Client: This site mixes oily and aromatic side chains with exposed backbone and acidic groups. How does an antibody cover the greasy parts while satisfying the polar ones? My target is an Shr-like Hb-interacting domain-containing protein from Alkalicoccus urumqiensis, and my binder is an Fv.

Target: MVNDDPVDDTQDETILLFPEDEAWRTNVNQVRSGATVVPESGWDTGTPGEITLSYVFPEGTTIVYTIVSTGYPDKEVTVTY

Starting binder: VH: EVQLVESGGGLVQPGGSLRLSCAASGFTIGDANIHWVRQAPGKGLEWVAYIIVYFNIKYYADSVKGRFTISADTSKNTAYLQMNSLRAEDTAVYYCARNVFPFFSSSPLYYYIDYWGQGTLVTVSS VL: DIQMTQSPSSLSASVGDRVTITCRASQSIYRLLAWYQQKPGKAPKLLIYSATSLQSGVPSRFSGSRSGTDFTLTISSLQPEDFATYYCQQTFSKTRTFGQGTKVEIK

Backbone model:
């Protein structure tokens, strides 16, 4: 599940939800949006069960995110904004 | 100082093609969204296209979709608008423009154009 | 597409008048609206972003407000340099539509 609803007084965030696995989450070292690497400043793994992206694409955009965790197969999440 | 300089406008016959350039200085286009906005003589502003340069993600107005292609070359710090199958209603001054902040320097706080070029005139006439 | 219905299309006013221009979105765009000023032969200039925030260097006589999908640009005391055309733009959706413009002319 992702939160792509802009809020009048706050910054929008994209929240990717996963079953909690602390080892997987804490070993995440790369997030890609399509083929493009998202800068480390643009994502956060501090919350169990979540990867938070500090931006939202315009409504109607479809993005395939790839999450890379050291020692694990890549995970893909498709978001339609 | 931030500058955007459009070039490539001119007179073209219907069905023809033209490529507009938008040379940027004072900022890195890879950190910005670049827009094309046009204004027909005596008319209002019409958004045409924009590109999220870092992700190479492109959006078009329905009126130009399939005919126009926006692109960017970060090595030349230049954006382009390729216009094909031109029609009389495409006659306008074409502005290139950018968003206020680089897309990845912080959360996207601004979605708003802060700098505009001077415009380049495209006339489509038989 | 989100339609931005701007009114009035033109108005005549005197220096010192309070001027109000409205823009209505065809659906919720939250606060993702900008106001631009354009003088003849010039590129547009950003006045207001995020519906209510004043851009740097813009005089305080300009203000923006929002009520639901209705947005208002107000000039509290019109000055000679304010005679121009004003546009709203929504920046919520991937199609970044403008209102049709409001021309403010000398009475």
């Amino acid at each position: 599940m992702v939160n792509d609803d802009p809020v009048d007084d706050t910054q929008d965030e994209t929240i990717l939800l996963f079953p909690e696995d602390e080892a997987w989450r804490t070993n995440v070292n790369q997030v890609r949006s399509g083929a493009t690497v998202v800068p480390e400043s643009g994502w956060d793994t501090g919350t169990p069960g979540e990867i938070t992206l500090s931006y939202v694409f315009p409504e109607g955009t479809t993005i395939v995110y790839t999450i890379v965790s050291t020692g694990y197969p890549d995970k893909e999440v498709t978001v339609t904004y | 100082e931030v500058q955007l300089v459009e070039s490539g406008g001119g007179l073209v016959q219907p069905g023809g093609s033209l490529r507009l350039s938008c040379a940027a200085s004072g900022f890195t286009i890879g950190d910005a969204n670049i827009h094309w906005v046009r204004q027909a003589p005596g008319k209002g502003l019409e958004w045409v296209a924009y590109i999220i340069v870092y992700f190479n993600i492109k959006y078009y107005a329905d009126s130009v979709k399939g005919r126009f292609t926006i692109s960017a070359d970060t090595s030349k710090n230049t954006a382009y608008l390729q216009m094909n199958s031109l029609r009389a209603e495409d006659t306008a001054v074409y502005y290139c423009a950018r968003n206020v902040f680089p897309f990845f320097s912080s959360s996207p706080l601004y979605y708003y154009i802060d700098y505009w070029g001077q415009g380049t005139l495209v006339t489509v006439s038989s | 597409d989100i339609q931005m219905t701007q009114s009035p299309s033109s108005l005549s006013a005197s220096v010192g008048d309070r001027v109000t221009i409205t823009c209505r979105a065809s659906q919720s765009i939250y606060r993702l609206l900008a106001w631009y000023q354009q003088k003849p032969g010039k590129a547009p200039k950003l006045l207001i972003y995020s519906a209510t925030s004043l851009q740097s260097g813009v005089p305080s006589r300009f203000s923006g407000s929002r009520s639901g999908t209705d947005f208002t640009l107000t000039i509290s005391s019109l000055q000679p340099e304010d005679f121009a055309t004003y546009y709203c733009q929504q920046t919520f959706s991937k199609t970044r539509t403008f209102g049709q413009g409001t021309k403010v002319e000398i009475k």

Consultant: We can take it variant by variant, comparing each with the reference, the best design so far. Every structure and outcome here is computed, and none rests on experiment. Numbering is sequential along each chain, with binder residues marked VH or VL.

Client: VH Tyr59 in CDR-H2 lies against target Pro58 and hydrogen-bonds to Thr61. VL Arg31 in CDR-L1 touches target Asp8 and forms a salt bridge with Asp9. Is binding worse or better with VH Tyr59→Trp and VL Arg31→Tyr?

Consultant: Predicted to be worse, with no reliable placement on the target. Losing either the hydroxyl or the positive charge could explain it. The starting design remains the reference.

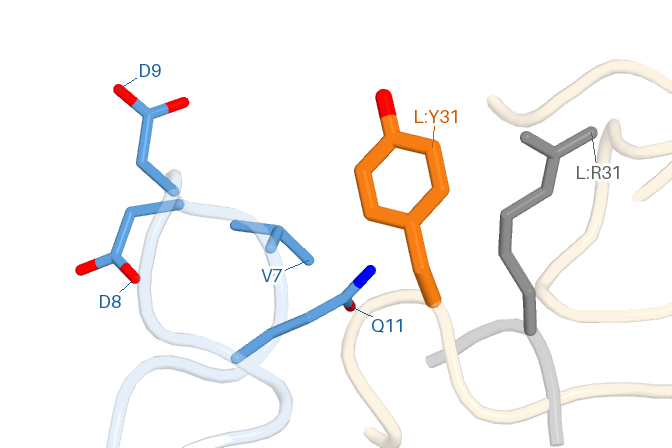
VL Arg31→Tyr near target Asp8 and Asp9, with the old side chain gray, the new one orange and target residues blue. Here and below, any dashes link polar atoms that lie close in one sampled model; some don't hold up in repeat predictions, and the text doesn't count them.

Client: I'm considering ordering VH Tyr50→Asn, VH Leu109→Asn, VL Phe92→Tyr and VL Thr95→Arg together. VH Tyr50 grazes target Pro58, VL Phe92 in CDR-L3 rests on target Glu59, and the others make no steady contact. Better or worse?

Consultant: Better; predicted binding improves, and this becomes the reference. VL Tyr92 adds a backbone-to-backbone hydrogen bond with target Glu59, while the other new residues make no lasting contact. VH Phe101 gains target Phe57 and VL Lys94 gains Gly60, though VH Phe104 leaves target Pro39 and VL Arg31 loses its Asp9 bridge. The loops may sit better, but no single substitution can take the credit.

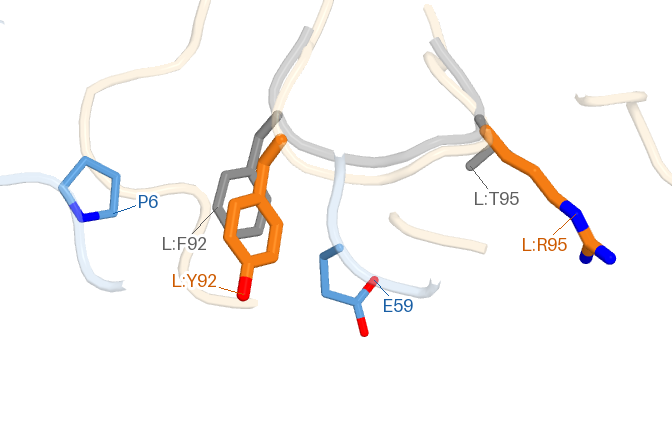
VL Phe92→Tyr and VL Thr95→Arg, with target Pro6 and Glu59.

Client: VH Asn33 in CDR-H1 has no steady target contact. Explain what VH Asn33→Asp does.

Consultant: It enhances predicted binding and is carried forward. The aspartate makes no steady contact either. Elsewhere, VL Arg66 gains a salt bridge to target Asp9, while VL Arg31 loses one to Asp8. Any benefit seems indirect.

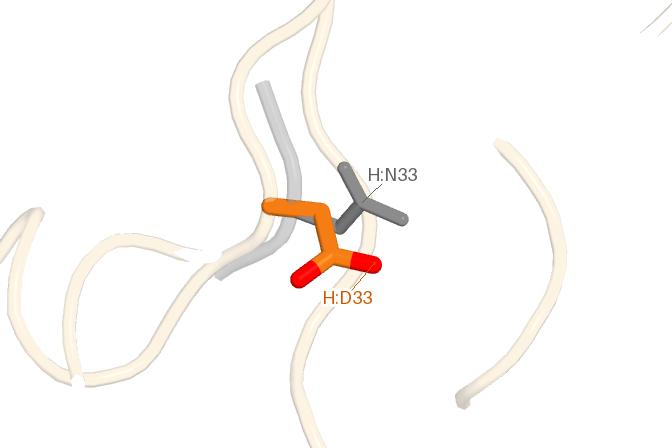
VH Asn33→Asp, with no target residue close enough to draw.

Client: VL Thr91 in CDR-L3 also lacks a steady contact. Does VL Thr91→Val give the target a stronger partner?

Consultant: No, a weaker one in the model, so threonine stays. Valine makes no contact, and the bridge from VL Arg66 to target Asp9 disappears. The threonine hydroxyl may help organize the loop.

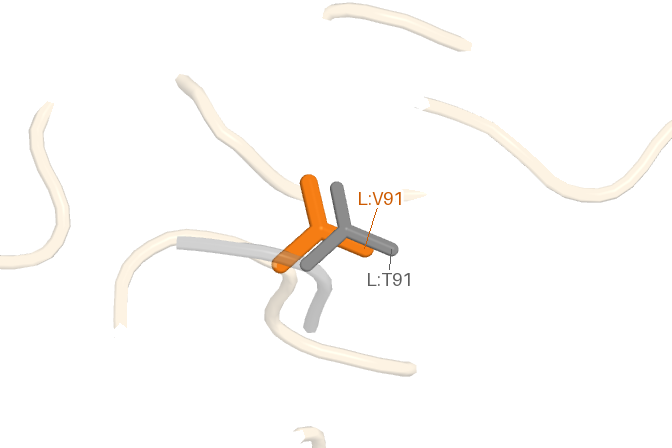
VL Thr91→Val, with no target residue near enough to show.

Client: VH Tyr54 in CDR-H2 contacts target Thr36 and Pro39 and hydrogen-bonds to the Val37 backbone. Is binding lost with VH Tyr54→His?

Consultant: Yes, predicted binding declines sharply, and no dependable pose emerges. Histidine is probably too short to make that bond while covering the same surface. The reference stands.

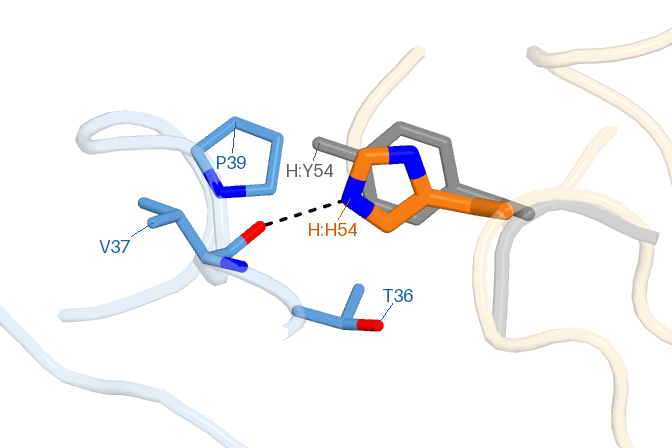
VH Tyr54→His beside target Thr36, Val37 and Pro39.

Client: VH Tyr111 in CDR-H3 touches target Val56 and hydrogen-bonds to its backbone, and VL Arg31 now pairs with target Asp9. Does VH Tyr111→Phe with VL Arg31→Gln bind less or more avidly?

Consultant: Far less avidly, by prediction, so neither is kept. The pose is uncertain. One substitution removes a hydroxyl and the other a charge, and either might be responsible.

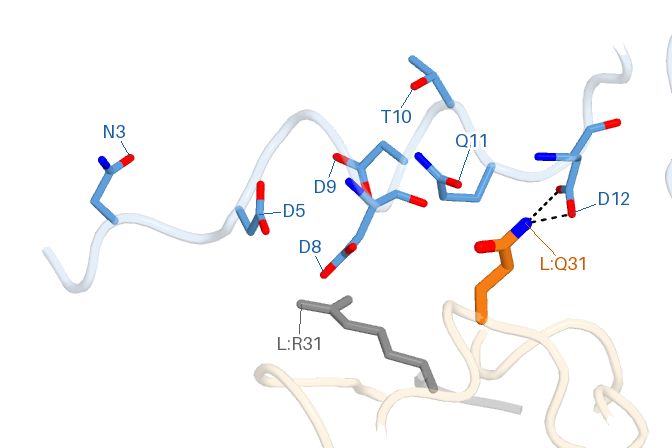
VL Arg31→Gln near target Asp5, Asp8, Asp9 and Asp12.

Client: VH Phe101 in CDR-H3 sits against target Tyr55 and Phe57. Is binding worse or better with VH Phe101→Tyr?

Consultant: Much worse in the prediction, with no convincing complex, so phenylalanine stays. Only a hydroxyl is added, which suggests that this aromatic contact has little tolerance for a polar group.

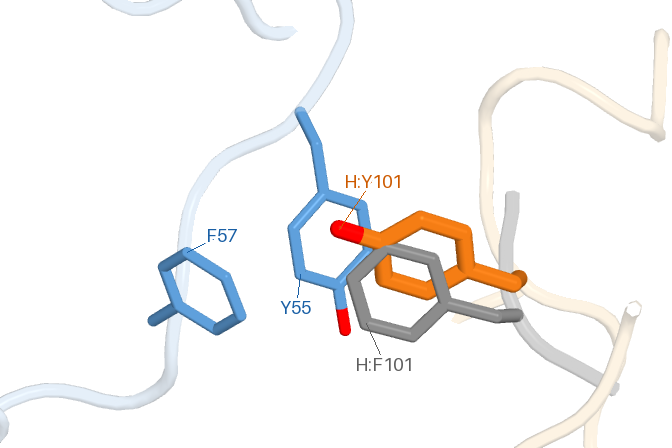
VH Phe101→Tyr beside target Tyr55 and Phe57.

Client: VH Asn50 in CDR-H2 has no steady contact. VL Lys94 in CDR-L3 touches target Gly60 and bonds backbone to backbone with Glu59. Should I order VH Asn50→Tyr with VL Lys94→Tyr?

Consultant: Predicted binding improves, making this the new reference. The restored VH Tyr50 brushes target Pro58. VL Tyr94 keeps its predecessor's contacts and also covers that proline. Aromatic rings often stack well on proline, a plausible explanation, though the two effects cannot be separated.

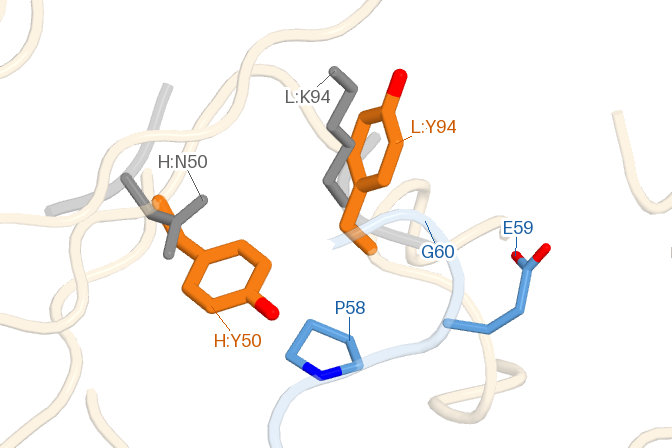
VL Lys94→Tyr and VH Asn50→Tyr around target Pro58, Glu59 and Gly60.

Client: VL Tyr92 rests on target Glu59 and shares a backbone bond with it, and VL Ser93 hydrogen-bonds to it too. What do VL Tyr92→Ile and VL Ser93→Lys do?

Consultant: They severely impair predicted binding and are dropped. Isoleucine only skims target Pro58 and Glu59, and lysine touches Glu59 without a salt bridge. Both hydrogen bonds vanish, so an opposite charge apparently cannot make up for the lost fit.

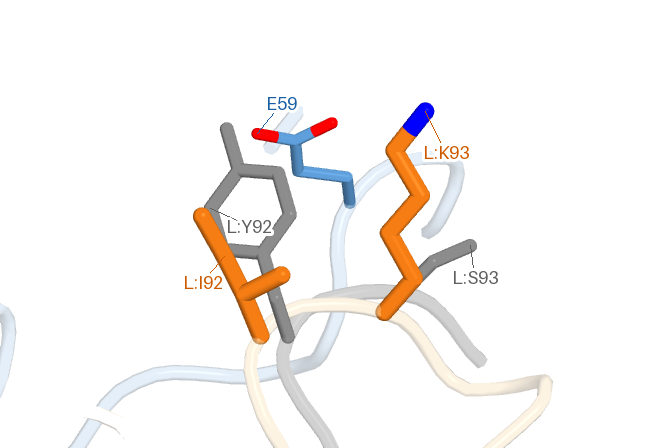
VL Tyr92→Ile and VL Ser93→Lys beside target Glu59.

Client: In this reference VL Arg31 bridges to target Asp8, and VH Phe101 still meets target Tyr55 and Phe57. Do VH Phe101→His and VL Arg31→Lys make a stronger partner?

Consultant: No, a far weaker one as modelled, and the reference holds. Histidine keeps only target Tyr55, and lysine hardly reaches Asp8 or Asp9. VH Tyr111 also leaves target Val56, and VL Tyr30 leaves Gln11. The more polar ring and the lost bridge are both suspects.

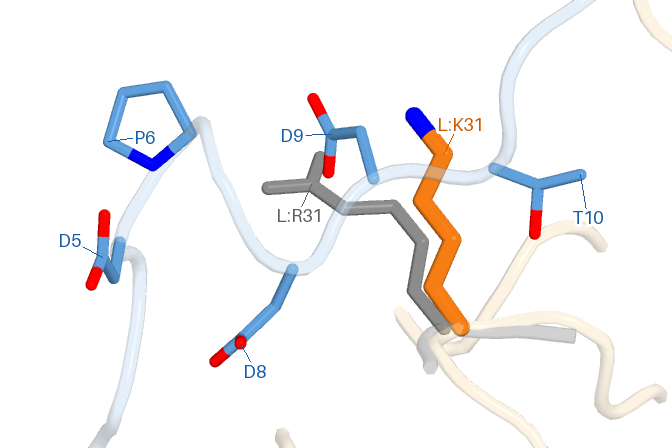
VL Arg31→Lys near target Asp5, Asp8 and Asp9.

Client: Is binding lost with VL Ser93→Asp alone, at the serine that hydrogen-bonds to target Glu59?

Consultant: Yes, predicted binding falls steeply, so serine stays. Aspartate touches target Glu59 without that bond. VL Tyr92 gains a hydrogen bond to Glu59, but VL Tyr30 loses target Gln11. Like charges probably repel, though lysine also missed the bond, suggesting that the small hydroxyl itself matters.

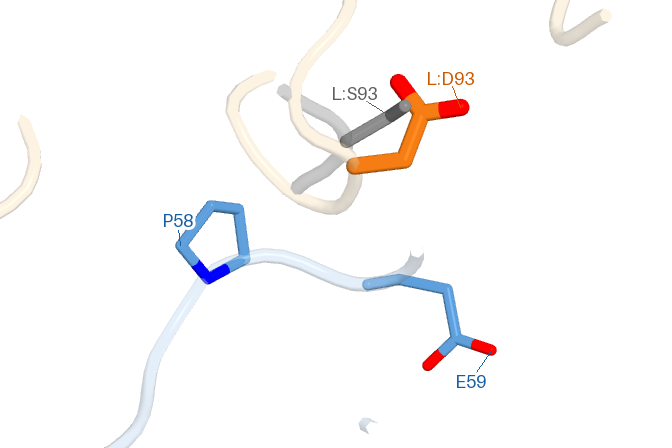
VL Ser93→Asp beside target Pro58 and Glu59.

Client: VH Phe55 in CDR-H2 contacts target Ser33, Thr36, Val38, Tyr55 and Phe57. VH Phe103 in CDR-H3 covers target Val38, Pro39, Gly42 and Tyr55. Does VH Phe55→Tyr with VH Phe103→Ser bind less or more avidly?

Consultant: The prediction is far less avidly, and both are rejected. The tyrosine loses target Val38, the serine makes no steady contact, and the pose shifts. VH Phe101, VH Tyr111 and VL Tyr30 lose contacts too. Uncovering the hydrophobic patch is a likely cause.

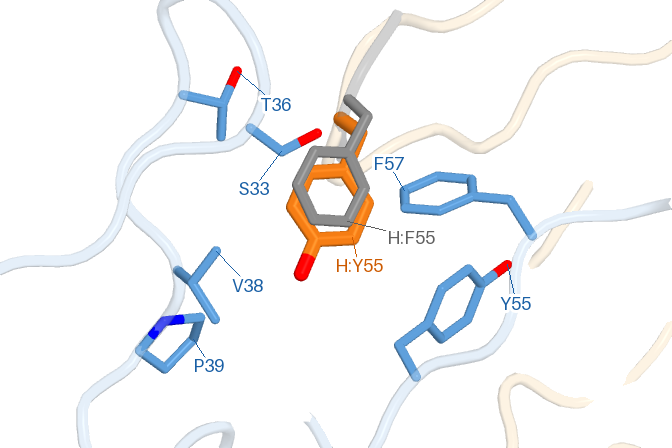
VH Phe55→Tyr among target Ser33, Thr36, Val38, Tyr55 and Phe57.

Client: VH Tyr54 and Phe55 hold the target loop around Thr36, VL Tyr30 in CDR-L1 touches target Gln11, and VL Ser93 bonds to target Glu59. Worse or better with VH Tyr54→Val, VH Phe55→Tyr, VL Tyr30→Asn and VL Ser93→Tyr?

Consultant: Far worse by prediction, with no trustworthy pose, so the reference is unchanged. Valine cannot supply the side-chain bond to target Val37, but any of these substitutions could contribute.

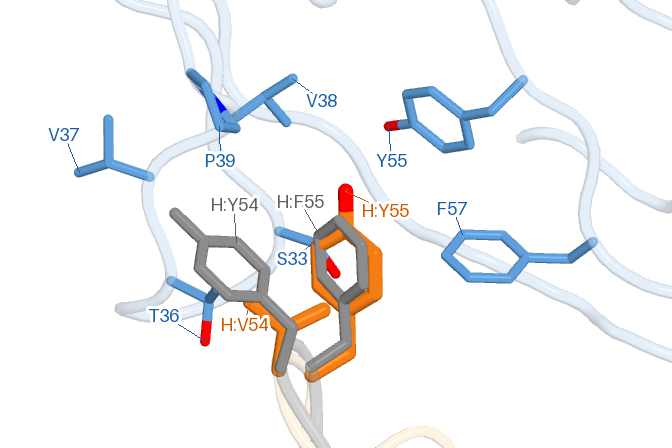
VH Phe55→Tyr and VH Tyr54→Val laid onto the earlier design's pose, near target Thr36, Val37, Pro39 and Phe57.

Client: VL Arg31 pairs with target Asp8, and VL Tyr94 covers target Pro58 and Gly60 while bonding to the Glu59 backbone. Is VL Arg31→Asn with VL Tyr94→Leu worth ordering?

Consultant: Predicted binding drops substantially, so keep the reference. Asparagine touches and hydrogen-bonds to target Asp8, but carries no charge. Leucine keeps the backbone bond and Gly60 but loses Pro58, and VL Ser93 releases target Glu59. The new bonds apparently do not offset those losses.

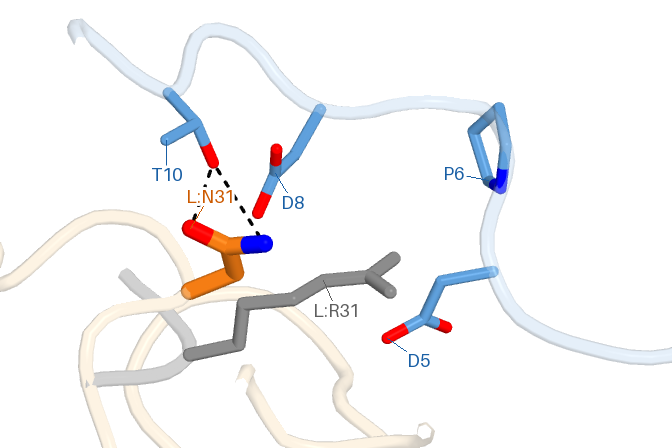
VL Arg31→Asn near target Asp5, Pro6 and Asp8.

Client: VH Phe101 meets target Tyr55 and Phe57, VL Tyr92 and Tyr94 grip the target turn around Glu59, and VL Arg96 grazes target Pro58. Explain VH Phe101→Tyr with VL Tyr92→Phe, VL Tyr94→Asp and VL Arg96→Lys.

Consultant: They greatly impair modelled binding, and none is kept. VL Phe92 and Lys96 preserve the old contacts, but VL Asp94 retains only its backbone bond, and VL Ser93 loses target Glu59. VH Tyr101 makes no steady contact and might explain the drop, given how it fares alone.

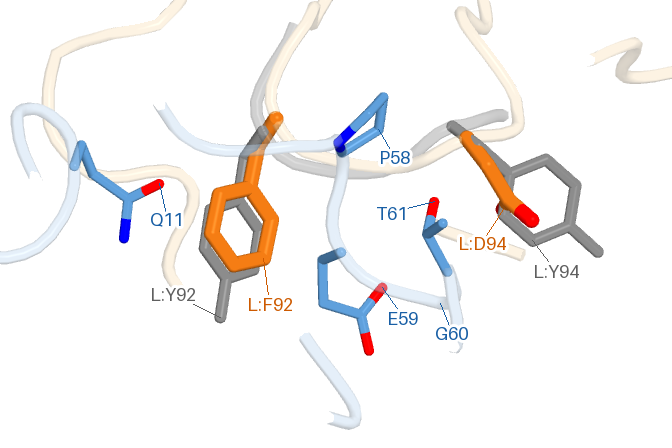
VL Tyr94→Asp and VL Tyr92→Phe near target Pro58, Glu59 and Gly60.

Client: VH Tyr59 bonds to target Thr61, VL Tyr30 touches target Gln11, and VL Ser93 and Tyr94 hold target Glu59. Do VH Tyr59→Phe, VL Tyr30→Lys, VL Ser93→Lys and VL Tyr94→Arg give a stronger partner?

Consultant: No, a much weaker one is expected, with no settled pose, and the reference stays. Positive charge might seem suited to an acidic target, but it probably cannot replace the fitted rings and hydroxyls removed here.

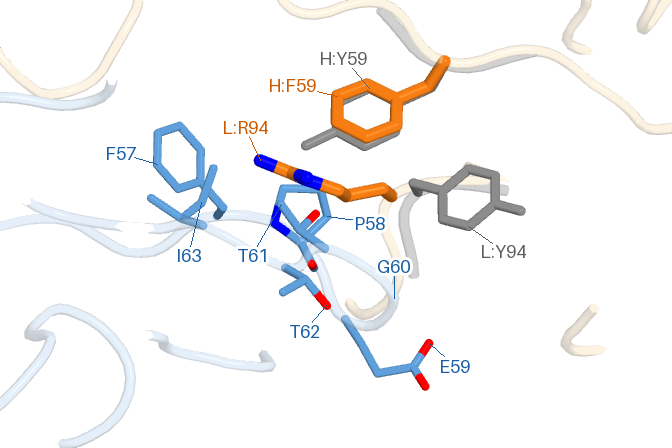
VL Tyr94→Arg and VH Tyr59→Phe laid onto the earlier design's pose, near target Pro58, Glu59, Gly60 and Thr61.

Client: VH Tyr50 skims target Pro58, VH Phe55 and Ile57 contact target Phe57, and VH Phe103 covers target Val38 and Pro39. Is binding lost with VH Tyr50→Val, VH Phe55→Leu, VH Ile57→Lys and VH Phe103→Ile?

Consultant: Yes, predicted binding declines heavily, and the binder cannot be placed reliably. Smaller aliphatic groups may underfill the patch, and lysine brings a charge into it. These are not kept.

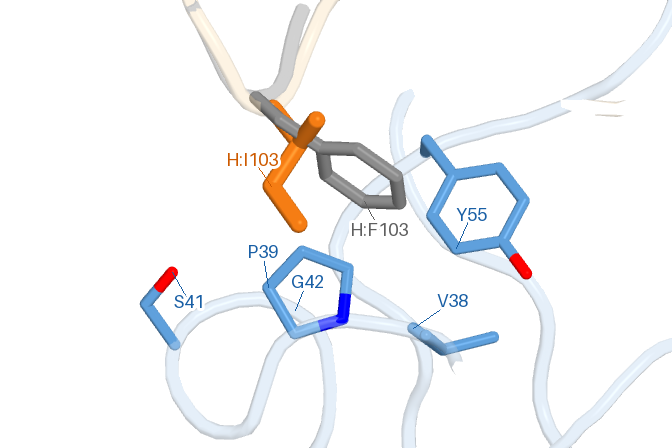
VH Phe103→Ile laid onto the earlier design's pose, near target Val38, Pro39, Gly42 and Tyr55.

Client: Which design is best overall?

Consultant: The one carrying VH Asn33→Asp and Leu109→Asn with VL Phe92→Tyr, Lys94→Tyr and Thr95→Arg. Its predicted binding is far better than the start's, though confidence in the interface is only moderate.

Final binder: VH: EVQLVESGGGLVQPGGSLRLSCAASGFTIGDADIHWVRQAPGKGLEWVAYIIVYFNIKYYADSVKGRFTISADTSKNTAYLQMNSLRAEDTAVYYCARNVFPFFSSSPNYYYIDYWGQGTLVTVSS VL: DIQMTQSPSSLSASVGDRVTITCRASQSIYRLLAWYQQKPGKAPKLLIYSATSLQSGVPSRFSGSRSGTDFTLTISSLQPEDFATYYCQQTYSYRRTFGQGTKVEIK

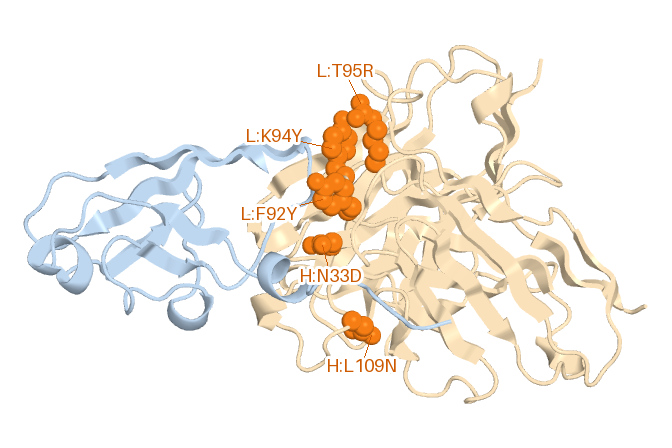
The whole final complex, with the target pale blue, the binder pale orange and side chains that differ from the start as orange spheres.

Client: What does this target want from a binder?

Consultant: The predictions favor hydrophobic cover over target Val38, Pro39, Tyr55 and Phe57, supplied by phenylalanines at VH 55, 101 and 103, helped by VH Ile52 and Ile57. At the edges they favor tyrosines, with VH Tyr54 bonding to the target Val37 backbone, VH Tyr59 bonding to Thr61 and VH Tyr111 touching Val56. The target's Pro58 to Gly60 turn suits VL Tyr92, Ser93 and Tyr94, which combine ring contacts with hydrogen bonds to Glu59. Its acidic stretch around Asp8 suits VL Arg31.

They disfavor a polar ring at VH 101, a shorter side chain at VH 54, a charge at VL 93 and valine at VL 91. Trading rings for smaller or positive groups also fares poorly, though that evidence comes largely from combined substitutions.